# Mutating a minibinder against a DksA C4-type domain-containing protein

Target, a DksA C4-type domain-containing protein from Chloroflexota (possibly a single domain): MAIDRLPRAEARVTEGQREAIEEAMRIIVEEDRERGVDPFATFGCRRCGKQRQLIGSVDYEGIRLCNSCATRFEMARMTGKARSAAAFVGQTTNAH

Starting minibinder, 64 residues: MSRRALLRFLRWLLRKLGRSEKAKGLRRIINEYMEKARRAESSEELERYGAEALELFTGGAFPF

Modelled complex:
């Protein structure tokens, strides 16, 4: 039988997990709108370099990372692979 | 990956959702990963669970 999906990526989220995440994100956006945050506001993420939504982003002493990059930075920080957001950003642009 | 590092990361994810009674489904999923991290018997298992948790917040499931 052929491999029908992502065999090495058993780490992929399930359909139910995806649905729960999407619902949670819609609710977070709605709450931020109620507090006056523009849910469509964007900014340039210092790590990935793309225009990203402000929702979920984190500012690390003047370095703003989108939700995805902030999450990756936190994993790197907790595992000792980046000591600061500045170091993390430098790891992606000008490797050695 | 150490168990301590993975648990710290998962707690950070929970704090990110801290004001979100409305995100209880996702919070339950993260708590399931915390239990898996507590029960893991190898670094390889911890790496796998960390990759899965990271995918929850960075892969295709979070459009932001």
């Amino acid at each position: 039988m052929a491999i029908d999906r992502l065999p090495r990526a058993e780490a992929r989220v399930t359909e139910g997990q995806r649905e729960a995440i999407e619902e949670a994100m819609r609710i977070i956006v709605e709450e931020d709108r109620e507090r006056g945050v523009d849910p469509f506001a964007t900014f340039g993420c210092r790590r990935c370099g793309k225009q990203r939504q402000l929702i979920g982003s984190v500012d690390y002493e003047g370095i703003r990372l989108c939700n995805s990059c902030a999450t990756r930075f936190e994993m790197a920080r907790m595992t000792g692979k980046a000591r600061s957001a500045a170091a993390f950003v430098g790891q992606t642009t000008n490797a050695h | 990956m150490s168990r301590r590092a993975l648990l710290r990361f998962l707690r950070w994810l929970l704090r990110k959702l801290g004001r979100s009674e409305k995100a209880k489904g996702l919070r339950r999923i993260i708590n399931e990963y915390m239990e898996k991290a507590r029960r893991a018997e190898s670094s390889e298992e911890l790496e796998r669970y960390g990759a899965e948790a990271l995918e929850l917040f960075t892969g295709g499931a979070f459009p932001f």

The site was mostly helical. One side presented the target's hydrophobic Ile21, Met25 and Ile27. The other ran from polar Asn67 and Ser68, past Thr71, to Met75 and Met78. The binder met this surface with three helices and its loops.

All structures and outcomes here were computed from models of the interface; none was measured. Each trial mutated the binder and was compared with the best design so far.

## 1. p.Ala61Pro

The mutation p.Ala61Pro was predicted to be neutral. In the binder's tail, Ala61 had rested on target Ile21, whereas proline met target Arg18. Binder Phe57 also lost its backbone hydrogen bond to target Asn67, at no apparent net cost.

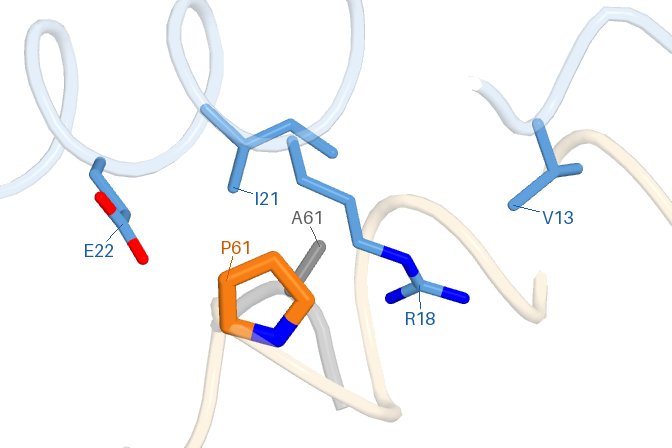
Close-up of p.Ala61Pro, with the old side chain gray, the new one orange, and target residues, including Arg18 and Ile21, blue. Each close-up shows one of several predicted models, with close polar atoms joined by dashes; the text goes by what most predictions agree on, which may be fewer bonds.

## 2. p.Phe64Trp

With p.Phe64Trp, the ranking hardly moved. The binder's terminal phenylalanine had lain against target Met25, Gln53 and Ile55. The larger indole also reached target Ile28, Val29, Gly56 and Asn67, so broader contact alone was not enough.

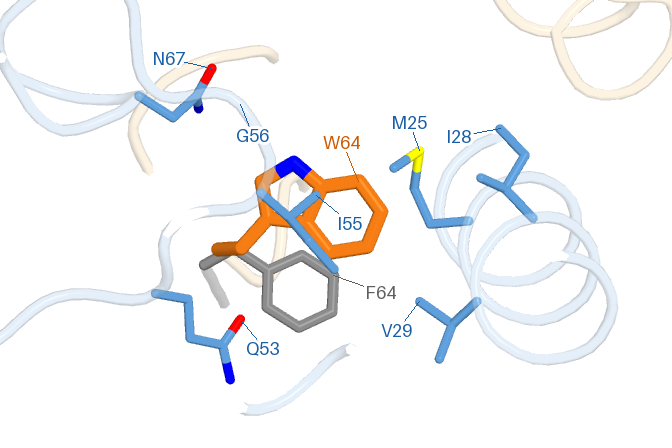
The p.Phe64Trp mutation among target Met25, Ile28, Gln53 and Ile55.

## 3. p.Phe64His

The p.Phe64His variant ranked about level with the starting design. Histidine exchanged the phenylalanine's packing for a hydrogen bond to target Arg52, suggesting an adaptable chain end. None of these tail mutations was kept.

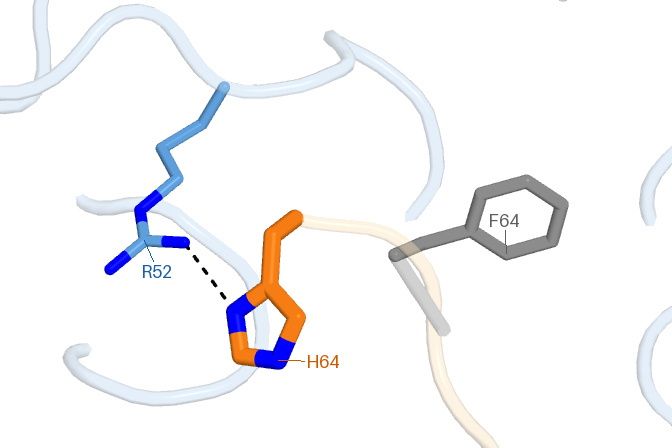
The p.Phe64His mutation near target Arg52, with the old binder overlaid on the new pose.

## 4. p.Phe57Leu

In helix 3, p.Phe57Leu was predicted to impair binding severely. Binder Phe57 had hydrogen-bonded to target Asn67 through its backbone, while the variant could not be placed reliably on the target. Leucine has the same backbone, so that bond does not explain the result. The ring may have supported the binder's own fold.

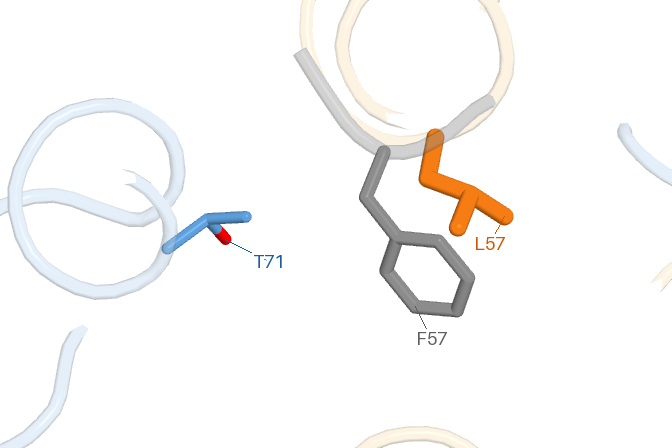
The p.Phe57Leu mutation beside target Thr71.

## 5. p.Thr58Trp

The p.Thr58Trp variant ranked far lower. From helix 3, binder Thr58 had nestled against target Ser68, Thr71 and Arg72, hydrogen-bonding to the arginine. Tryptophan gave no trustworthy arrangement of the complex, perhaps because its fused rings were too bulky to fit there.

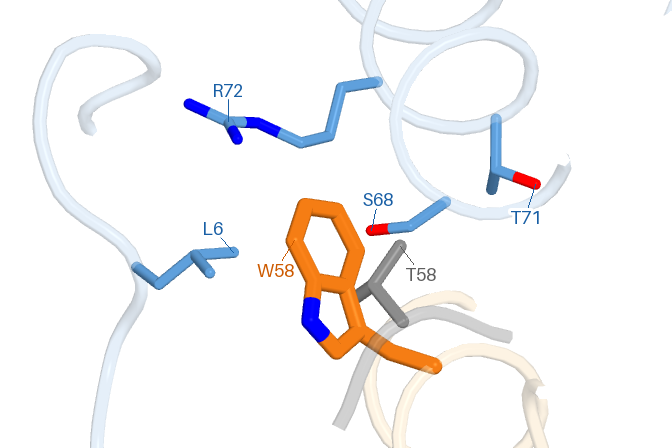
The p.Thr58Trp mutation with target Ser68, Thr71 and Arg72.

## 6. p.Leu17Tyr

In helix 1, p.Leu17Tyr was predicted to improve binding. Leucine had only grazed target Ile28. Tyrosine packed against it and hydrogen-bonded to target Asn67. A ring tipped with a hydroxyl plausibly suited this boundary between hydrophobic and polar surface. The variant became the best design so far.

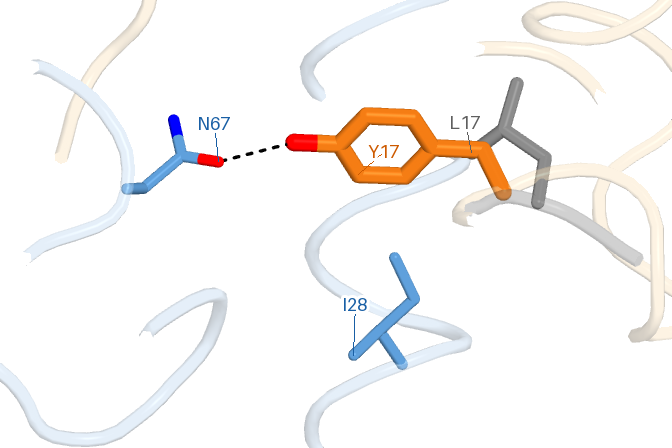
The p.Leu17Tyr mutation with target Ile28 and Asn67.

## 7. p.Thr58His

The predicted effect of p.Thr58His was neutral. Histidine preserved threonine's packing against target Ser68, Thr71 and Arg72 and added hydrogen bonds to the serine and arginine. The position apparently had room for a small polar ring but gained nothing from it, and threonine stayed.

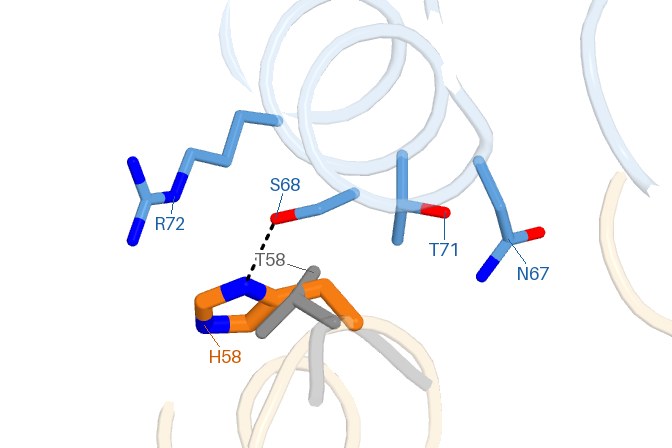
The p.Thr58His mutation beside target Asn67, Ser68, Thr71 and Arg72.

## 8. p.Phe9Tyr, p.Lys22Arg and p.Ile29Tyr

Together, p.Phe9Tyr, p.Lys22Arg and p.Ile29Tyr were predicted to be strongly deleterious. In helix 1, binder Tyr9 retained target Thr71, Met75 and Met78 but lost Glu74. The binder's loop residue Arg22 stayed on target Ile27 and added a salt bridge to Glu30, while binder Tyr29 in helix 2 extended to target Gly16. Burying a hydroxyl at position 9 may have been costly, but no mutation was tested separately.

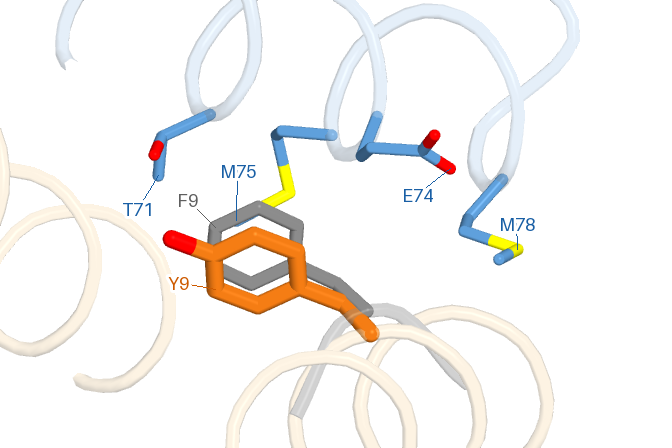
The p.Phe9Tyr mutation among target Thr71, Glu74, Met75 and Met78.

## 9. p.Phe9Ile

On its own, p.Phe9Ile ranked lower. Isoleucine held target Met75 and Met78 but no longer reached Thr71 or Glu74, and binder Leu26 and Leu56 came away from target Ile21. A short, branched side chain seemed unable to cover the surface that the flat ring had spanned.

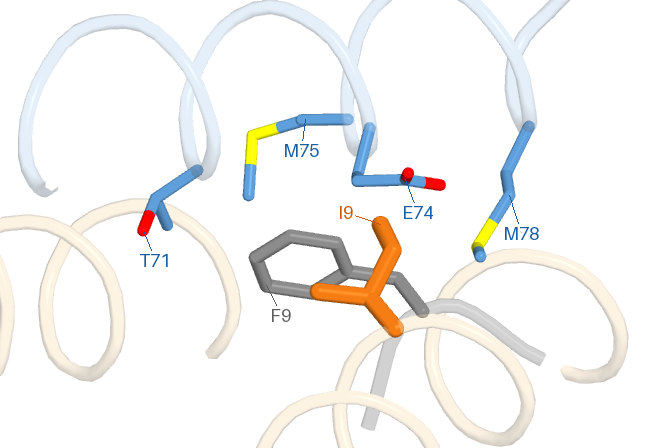
The p.Phe9Ile mutation with target Thr71, Glu74, Met75 and Met78.

## 10. p.Ile29Phe

Introducing p.Ile29Phe left the ranking essentially unchanged. Isoleucine had touched target Gln17 and Ala20, and phenylalanine kept only the glutamine. Extra bulk offered no evident advantage, so the best design so far still carried p.Leu17Tyr alone.

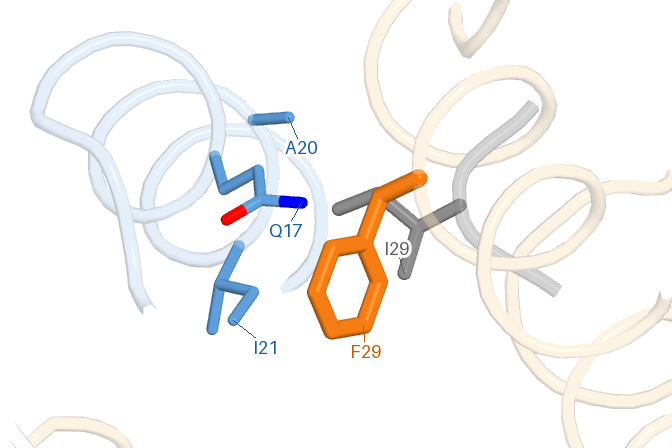
The p.Ile29Phe mutation near target Gln17, Ala20 and Ile21.

## 11. p.Lys16His

The helix 1 mutation p.Lys16His was predicted to be beneficial. Like lysine, histidine lay against target Gly56 and hydrogen-bonded to its backbone and to target Asn67. Next door, binder Tyr17 gained packing against target Asn67 and a hydrogen bond to target Thr71, although binder Phe57 lost its backbone bond. The less flexible histidine may have helped seat the tyrosine. It was carried forward.

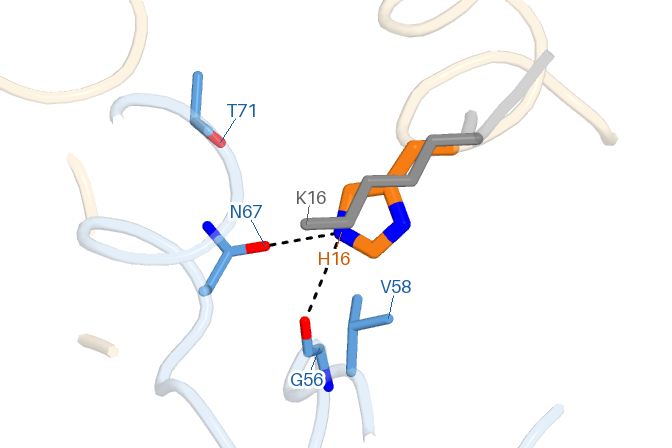
The p.Lys16His mutation with target Gly56, Val58, Asn67 and Thr71.

## 12. p.Arg8Phe, p.Phe9Met and p.Ile29Thr

Combining p.Arg8Phe, p.Phe9Met and p.Ile29Thr was predicted to impair binding. The binder sat differently: its Arg8 had lain on target Met78, but Phe8 occupied the patch around target Met25, Ile28 and Gly56. Binder Met9 kept only target Met75 and Met78, and binder Thr29 made no consistent contact. With the whole pose changed, no single mutation could be blamed.

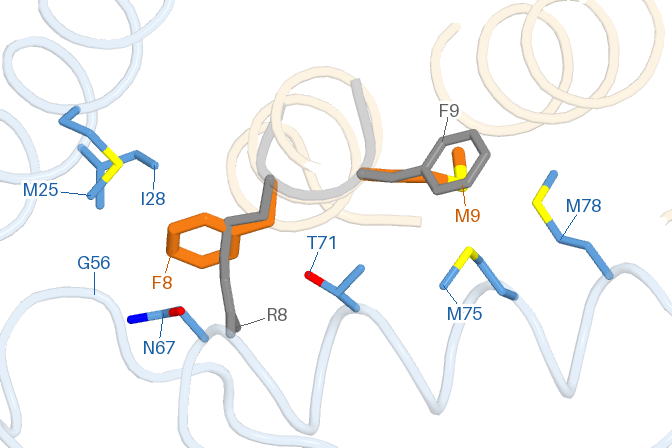
The p.Arg8Phe and p.Phe9Met mutations with target Met25, Ile28, Met75 and Met78, the old binder overlaid on the new pose.

## 13. p.Phe9Tyr, p.Lys22Ile and p.Ala23Ser

The variant carrying p.Phe9Tyr, p.Lys22Ile and p.Ala23Ser ranked much lower. Binder Phe9 had covered the patch around target Met75, and the binder's loop residues Lys22 and Ala23 had touched target Ile27 and Ala24, respectively. The new complex was too uncertain to interpret. Sharing p.Phe9Tyr with trial 8 made that mutation a suspect, without proving it responsible.

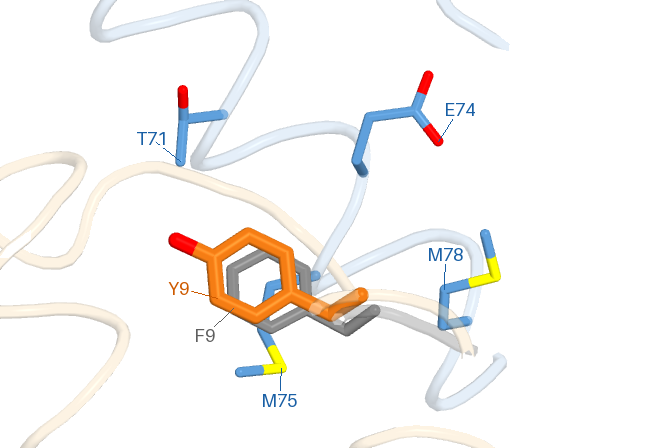
The p.Phe9Tyr mutation near target Thr71, Glu74, Met75 and Met78, with the variant overlaid on the earlier pose.

## 14. p.Arg8Glu, p.Leu13Gly and p.Ala61Phe

With p.Arg8Glu, p.Leu13Gly and p.Ala61Phe, the design ranked higher. Binder Glu8 stayed against target Met78 while removing a positive charge near target Arg77. Also in helix 1, binder Leu13 had only brushed target Thr71, and glycine made no lasting contact. In the tail, Phe61 covered target Ile21, Ala24 and Met25, where alanine had scarcely reached the surface.

Elsewhere, the backbone of binder Gly25 gained a hydrogen bond to target Glu23. Charge relief and hydrophobic burial were both plausible contributors, though neither was isolated. All three mutations were kept.

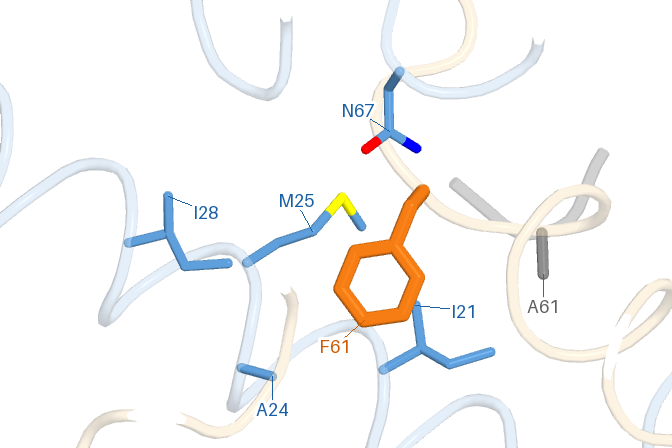
The p.Ala61Phe mutation with target Ile21, Ala24 and Met25, the old binder overlaid on the new pose.

## 15. p.Ala5Leu

Early in helix 1, p.Ala5Leu was predicted to be highly deleterious. Alanine had fitted against target Met78 and Thr79, whereas leucine touched only the methionine. The larger side chain may have hindered close approach of the helices, though the modest contact changes did not explain so large a drop.

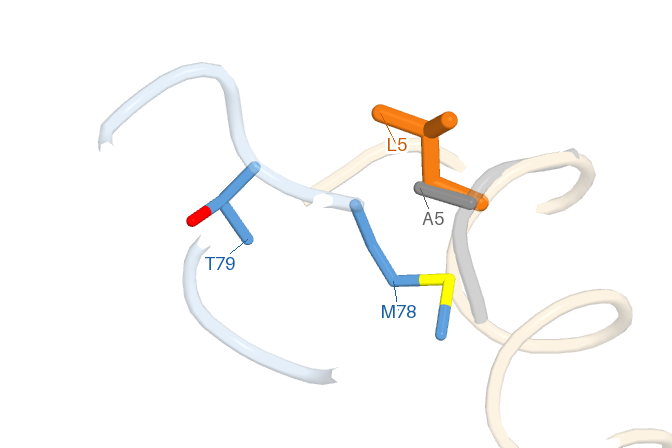
The p.Ala5Leu mutation beside target Met78 and Thr79.

## 16. p.His16Lys

The reversion p.His16Lys ranked lower. Lysine made the same contacts with target Gly56 and Asn67, and binder Phe57 regained its backbone bond. However, hydrogen bonds from binder Trp12 to target Glu74 and from binder Gly25 to target Glu23 disappeared. As in trial 11, histidine's advantage seemed indirect, and it was retained.

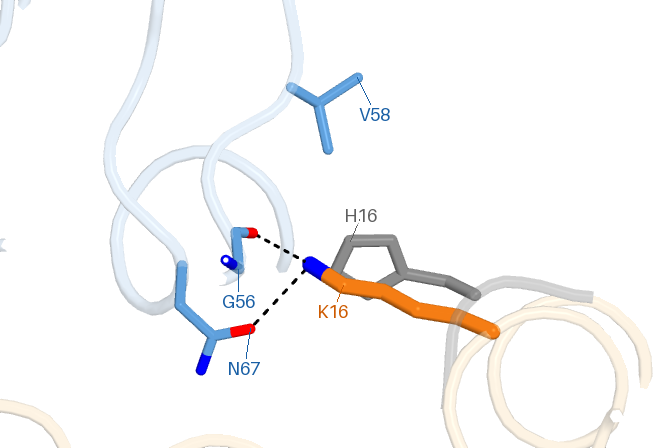
The p.His16Lys mutation with target Gly56, Val58 and Asn67.

## The final design and what the target wants

The best design overall came from trial 14 and carried p.Arg8Glu, p.Leu13Gly, p.Lys16His, p.Leu17Tyr and p.Ala61Phe. It ranked far higher than the start, and its interface was predicted with confidence.

Final sequence: MSRRALLEFLRWGLRHYGRSEKAKGLRRIINEYMEKARRAESSEELERYGAEALELFTGGFFPF

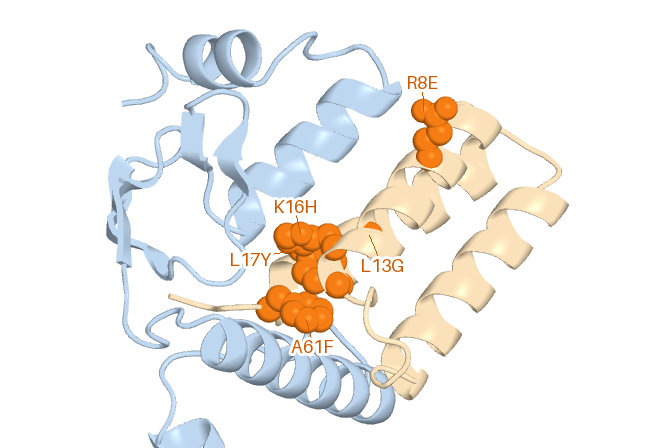
The final complex, with the target pale blue, the binder pale orange, and side chains that differ from the start as orange spheres.

The predictions favored rings that can hydrogen-bond around target Gly56, Asn67 and Thr71: binder His16 and Tyr17 each helped as a single mutation. Along the target helix from Ser68 to Thr79, they favored a small Ala5, an aromatic Phe9, and threonine or histidine at binder position 58. Binder Phe57 also appeared important, and Trp12 sat in this interface but was never varied.

A hydrophobic ring at binder position 61, facing target Ile21, Ala24 and Met25, and glutamate at position 8 were favored only as a group with Gly13. Larger rings at binder positions 29 and 64 brought no predicted gain.

The predictions argued against leucine at binder positions 5 and 57, tryptophan at 58 and a return to lysine at 16. They also disfavored every variant that replaced Phe9, although only isoleucine was tested alone.